How does a binder cover a greasy helical face while also satisfying the exposed backbone of a neighbouring strand? That is the problem posed by this site on TusB, a sulfurtransferase complex subunit from Acinetobacter. The binder is a nanobody, numbered sequentially along its chain and not by an antibody scheme. All structures and binding outcomes here are computed, not measured.

Target sequence: MKSNQTLYLVQSTYAHTDAALNKLLQIHTMHDAIILMGDSVLFAEDQRLMHLENIYILENDAEILVSNLPTHIQCIHYAQFADLILNFTRSISLK

Starting nanobody: EVQLVESGGGLVKPGGSLRLSCAASGFTGILFFMAWFRQAPGKEREFVSAIIWSGGTGYARSVKGRFTISRDNAKNSLYLQMNSLRAEDTAVYYCAALEPSEDEEVEEVDLYWGQGTLVTVSS

Backbone model:
């Protein structure tokens, strides 16, 4: 049985990601998952994310990061991305 | 609404090849993520391969090196070249695409699915 959990796809441009993260914090619950995508991955070390769990970055986007991936964030392959979409109750795009 | 129509399935002998196509229509914007899944009788649907808009690809371990995914962004079409086919590849193959998101700050999105095309690998 699927849990009643939301998968957030943070698809904002660099300029809009600050606002997207603030919105995410307003609606996120502790069993939800977050995928940082595109330019939003540049916010991987943002303090708003440091105490959240279940944060993922797609392998193609991880190449943007100059340093090692923060320990609280997991790099995932496209198969895992598909599995997340299929296993969560709903997916929400944040832009 | 996104509509996905698969074609190219059929009966083929082990070691043979087959090329699946999926035509996408009924939307505006960019299909960021497209994928092939398959479901054998009595089994759960499983991931086969995926491709993103910029050309990055991923494959299930069971098909890597034998299958090649590609897309034609101008035609909104997705392809799967299947070589060195085995009996275990027998399944209904489904095209999937992540719903294009619009300009809204918050928008629910989901995968859209085709009706499937049957591939049978049998001696």
């Amino acid at each position: 049985m699927k849990s009643n959990q939301t998968l957030y796809l943070v698809q904002s441009t660099y300029a809009h990601t600050d606002a997207a993260l603030n919105k995410l914090l307003q609606i996120h619950t502790m069993h939800d998952a977050i995928i940082l995508m595109g330019d939003s991955v540049l916010f991987a070390e943002d303090q708003r994310l440091m105490h959240l769990e279940n944060i993922y970055i797609l392998e193609n986007d991880a190449e943007i990061l100059v340093s090692n991936l923060p320990t609280h964030i997991q790099c995932i392959h496209y198969a895992q991305f598909a599995d997340l979409i299929l296993n969560f109750t709903r997916s929400i795009s944040l832009k | 609404e996104v509509q996905l129509v698969e074609s190219g399935g059929g009966l083929v002998k082990p070691g043979g090849s087959l090329r699946l196509s999926c035509a996408a229509s009924g939307f505006t914007g960019i299909l960021f993520f497209m994928a092939w899944f398959r479901q054998a009788p009595g089994k759960e649907r499983e991931f086969v391969s995926a491709i993103i808009w910029s050309g990055g690809t991923g494959y299930a371990r069971s098909v890597k090196g034998r299958f090649t995914i590609s897309r034609d962004n101008a035609k909104n079409s997705l392809y799967l070249q299947m070589n060195s086919l085995r009996a275990e590849d027998t399944a209904v193959y489904y095209c999937a695409a992540l719903e294009p998101s619009e300009d809204e700050e918050v928008e629910e999105v989901d995968l859209y699915w085709g009706q499937g095309t049957l591939v049978t690998v049998s001696s």

Each variant is made from, and compared with, the best design so far, called the incumbent.

## Position 33

In CDR1, F33 rests against target F81 and A82. Is the F33V variant predicted to bind less well than the incumbent?

Yes, far less well. No reliable bound structure emerges, but valine is probably too short to replace the ring on this hydrophobic helix.

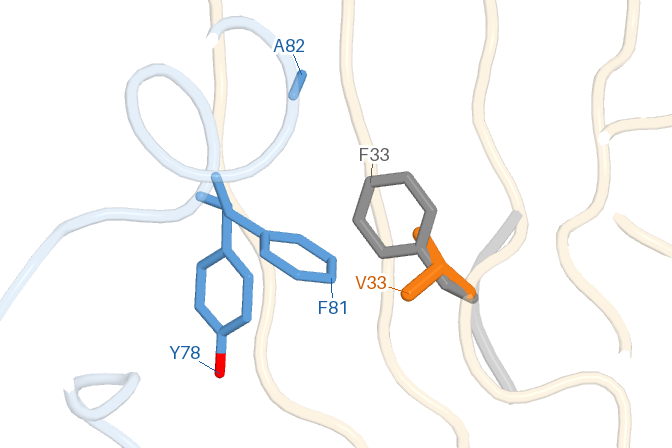
F33V near target Y78, F81 and A82, with the old side chain gray, the new one orange and the target's residues blue. The close-ups each come from a single predicted structure, whose polar contacts are dashed; some don't hold up in repeat predictions, and the text doesn't count them.

## Position 106

V106 in CDR3 touches target L94. Is the nanobody a worse binder after V106I?

No, it is predicted to bind about the same, and valine stays. Isoleucine also reaches target I92, but framework F37 loses target L86.

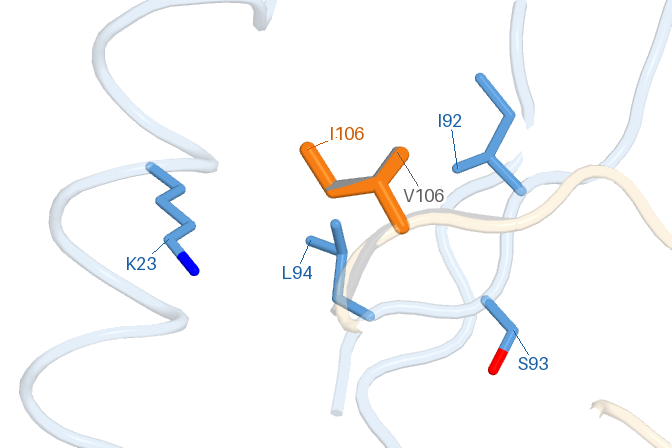
V106I near target K23, I92, S93 and L94.

## Position 111

L111 in CDR3 lies against target I85 and L86. Does L111V make a weaker binder?

Yes, predicted binding is weaker. Valine keeps only I85, which suggests that it is too short to span this nonpolar patch.

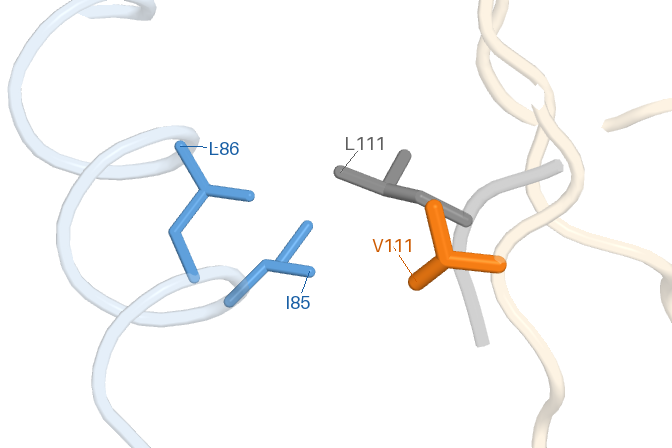
L111V beside target I85 and L86.

## Position 50

A50 in CDR2 just grazes target Y78. Is the A50F variant worse at binding?

Yes, it is predicted to be far worse, and its placement on the target is uncertain. There may simply be no room for a ring here.

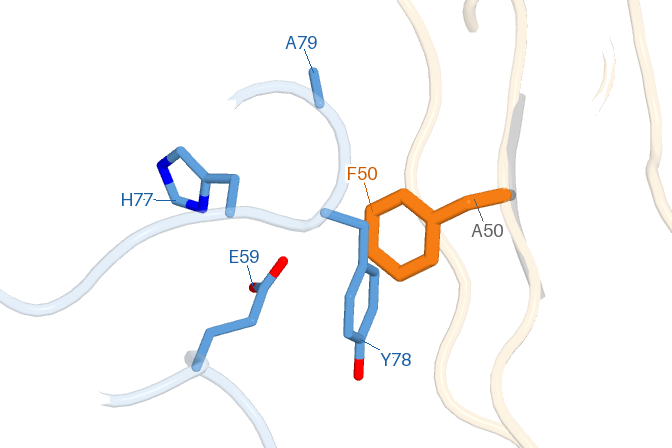
A50F laid onto the incumbent's pose, near target E59, H77, Y78 and A79.

## Position 107

E107 in CDR3 pairs its backbone with that of target S93. Does the E107Y variant bind less well than the incumbent?

Yes, less well in the prediction. Tyrosine keeps the pairing, adds a hydrogen bond to S93 and lies against S93 and target K95. Losses elsewhere may outweigh this: binder F32, I52 and S101 give up interactions with target L58, N60 and K95, respectively.

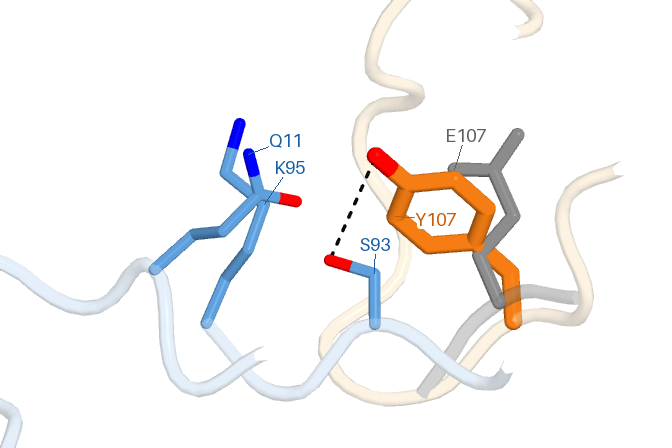
E107Y near target Q11, S93 and K95.

## Position 57

T57 in CDR2 only brushes target Y78. Is the nanobody a worse binder after T57I?

Yes, it is predicted to bind worse. Isoleucine makes the same faint contact, so nothing local explains the result, though binder F32 and I52 lose target L58 and N60.

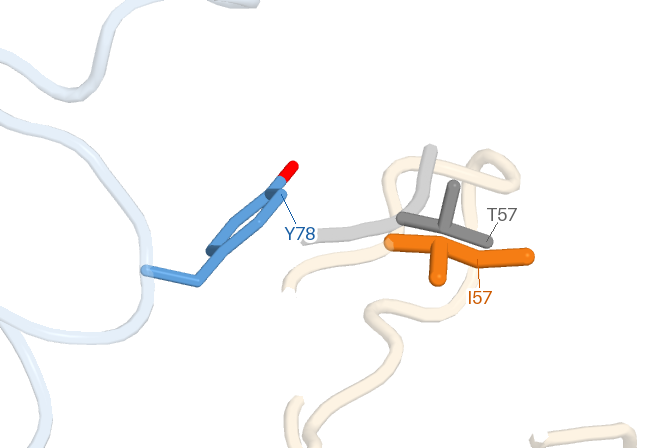
T57I beside target Y78.

## Position 110

D110 in CDR3 has no lasting contact with the target. Does D110M weaken binding?

Yes, computed binding is weaker. Methionine finds no partner either, and binder F32 and I52 again lose target L58 and N60. The effect may be indirect, through the shape of the loop.

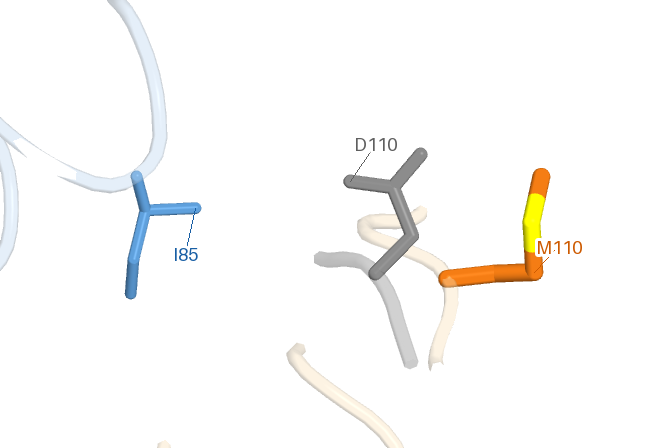
D110M with target I85.

## Position 111 again

Binder L111 still covers target I85 and L86. Is the L111F variant worse at binding than the incumbent?

No, it is predicted to be better, and it becomes the incumbent. The ring keeps both partners and adds target A82, while binder F33 gains target Y78 and binder L98 gains target F81. A broader nonpolar side chain seems to cover the helix more fully.

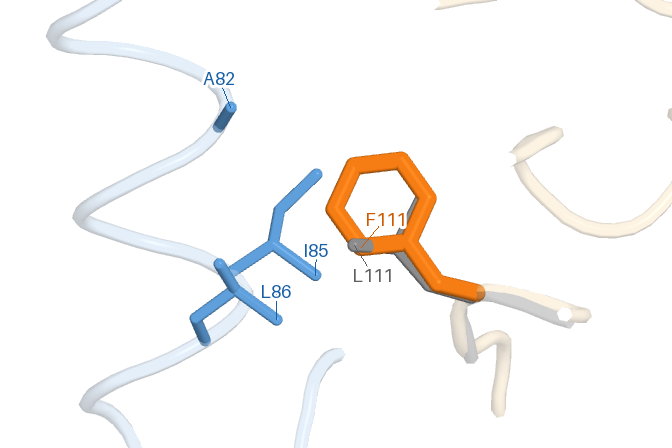
L111F beside target A82, I85 and L86.

## Position 100

P100 in CDR3 makes no consistent contact with the target. Does the P100L variant bind less well?

No, it is predicted to bind better, and the change is kept. Leucine meets target Q11 and K95, while binder F32 gains Q11 and binder A50 settles against target Y78, although some other contacts lapse. Leucine's longer reach probably lets it use the hydrocarbon stems of glutamine and lysine.

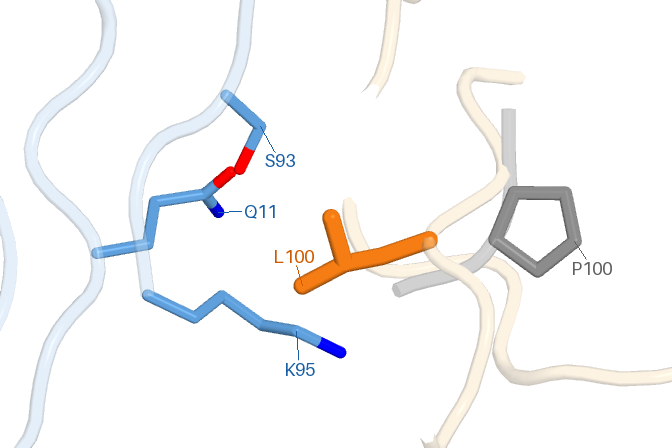
P100L near target Q11, S93 and K95.

## Position 52

I52 in CDR2 leans on target Y78. Is the nanobody a worse binder after I52T?

No, modelled binding improves, and this variant takes over. Threonine still meets Y78, and framework F47 picks up target A82. A smaller, more polar side chain may suit this edge of the hydrophobic patch.

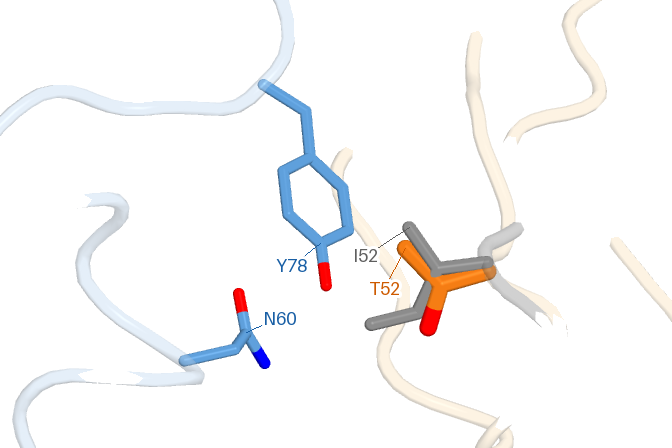
I52T near target N60 and Y78.

## Position 32

F32 in CDR1 now sits against target Q11 and M37. Does F32L make a weaker binder?

Yes, far weaker by prediction. Leucine hardly reaches either residue, and binder E102 loses its backbone hydrogen bond to target K95. The site appears to need the length and flat face of the ring.

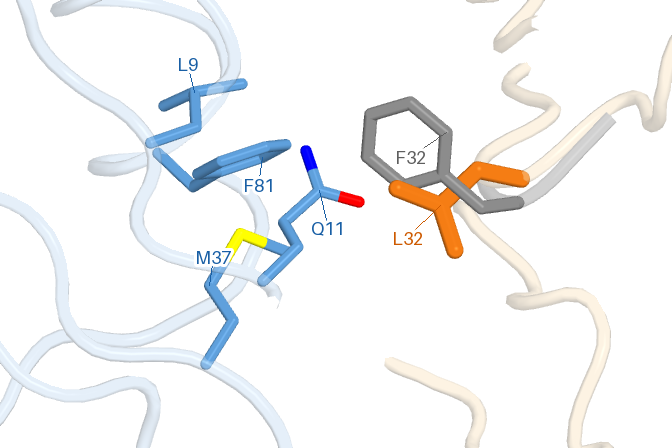
F32L among target L9, Q11, M37 and F81.

## Proline at 57

Binder T57 now skims target N60 and Y78. Is the T57P variant worse at binding?

No, it is predicted to be equivalent, and threonine stays. Proline skims only Y78. Binder G56 gains a backbone hydrogen bond to that tyrosine while framework F47 loses target A82, perhaps an even trade.

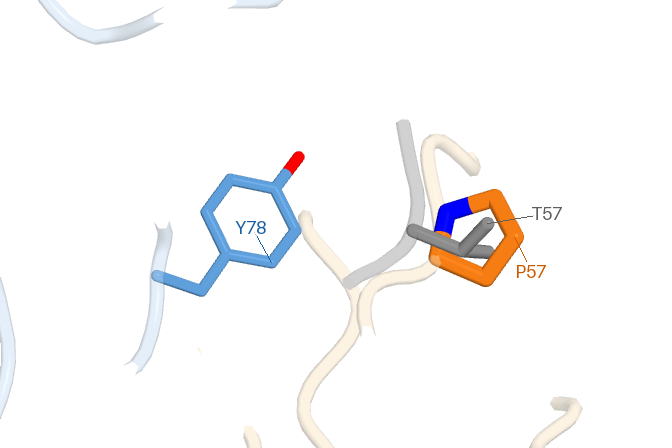
T57P beside target Y78.

## Isoleucine at 57 again

Binder T57 still lightly touches target N60 and Y78. On the present incumbent, does the T57I variant bind less well?

No, it is expected to bind about as well, and it is not kept. The faint contacts persist, and this time nothing is lost elsewhere. The cost of a change can apparently depend on the surrounding design.

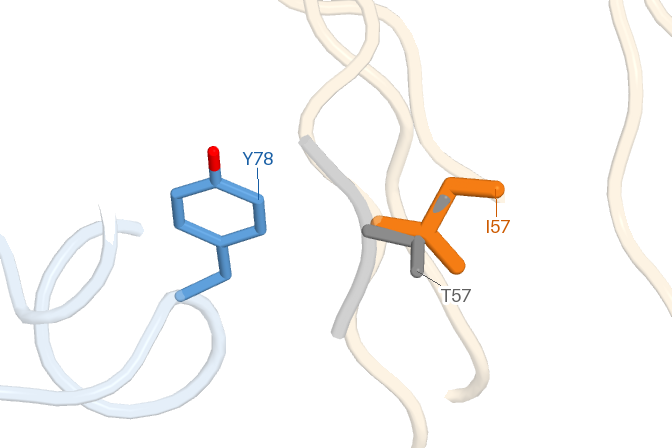
T57I with target Y78.

## Leucine at 111

Binder F111 spans target A82, I85 and L86. Is the nanobody a worse binder after the reversal F111L?

Yes, it is predicted to bind far worse. Leucine loses A82, and binder contacts with target Q11 and K95 thin out, despite gains at target L86 and R90. This supports the idea that coverage of the helix matters.

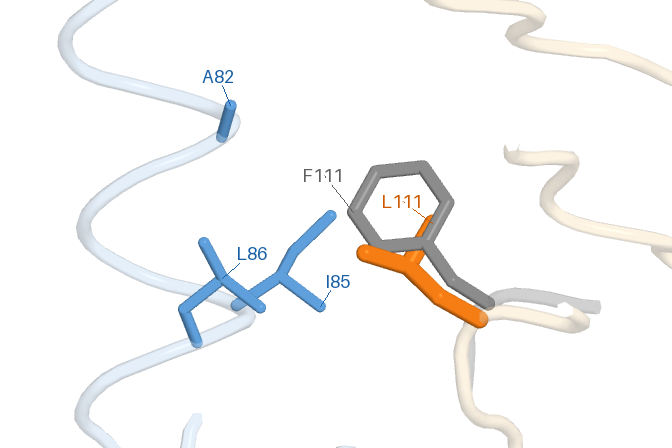
F111L beside target A82, I85 and L86.

## Position 107 again

Binder E107 is still paired through its backbone with target S93. Does E107D weaken binding?

No, predicted binding is essentially unchanged, and glutamate stays. Aspartate keeps the pairing, while binder V109 shifts its packing from target S91 to S93. Given the tyrosine result, a modest size or a negative charge may be preferred here.

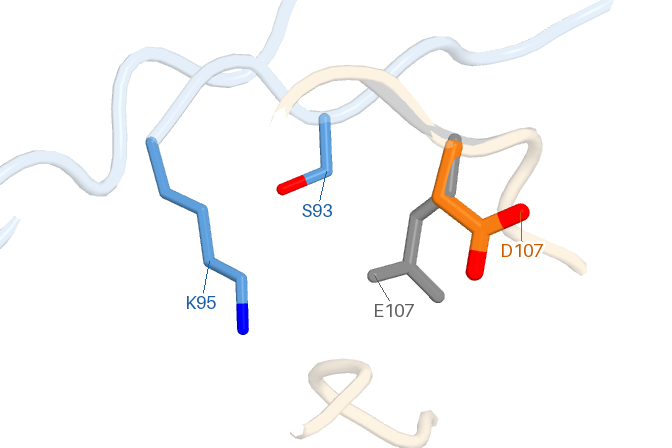
E107D near target S93 and K95.

## Position 108

E108 in CDR3 lies against target I92. Is the E108W variant worse at binding than the incumbent?

No, it is computed to be equivalent, and the incumbent stands. Tryptophan rests on target R90 instead, and binder V109 gains target L9 and S93. The large ring seems only to swap one partner for another.

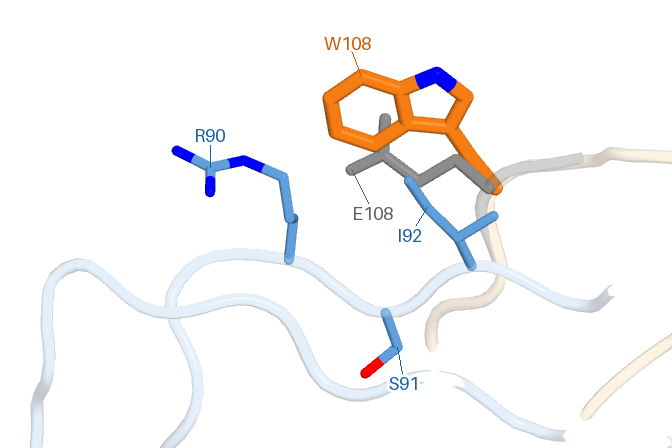
E108W near target R90, S91 and I92.

## What does this target want?

The best design carries I52T, P100L and L111F, and is predicted to bind far better than the start, with a confidently modelled interface.

Final nanobody: EVQLVESGGGLVKPGGSLRLSCAASGFTGILFFMAWFRQAPGKEREFVSAITWSGGTGYARSVKGRFTISRDNAKNSLYLQMNSLRAEDTAVYYCAALELSEDEEVEEVDFYWGQGTLVTVSS

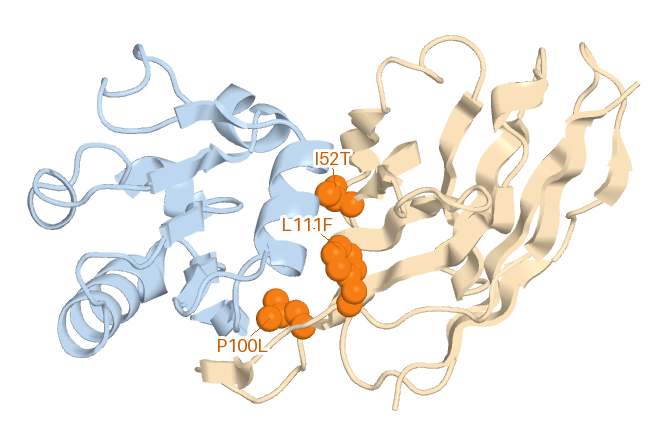
The whole final complex, with the target pale blue, the binder pale orange and the side chains changed by I52T, P100L and L111F as orange spheres.

The predictions favor phenylalanine at binder positions 32, 33 and 111. The first lies on target Q11 and M37, the second on Y78 and F81, and the third on A82, I85 and L86. Binder F37, F47 and L98 complete the nonpolar cover of the helix. Leucine is favored at binder position 100, against target Q11 and K95, as are small side chains at 50 and 52, beside target Y78.

Along the strand, binder E105, E107 and V109 pair their backbones with target K95, S93 and S91, and E105 also forms a salt bridge with target K23. Extra bulk at binder positions 106 to 108 brings no predicted gain, nor does either replacement at 57. Above all, the predictions warn against shrinking the three key rings or putting a ring at 50, and less strongly against tyrosine at 107 or methionine at 110.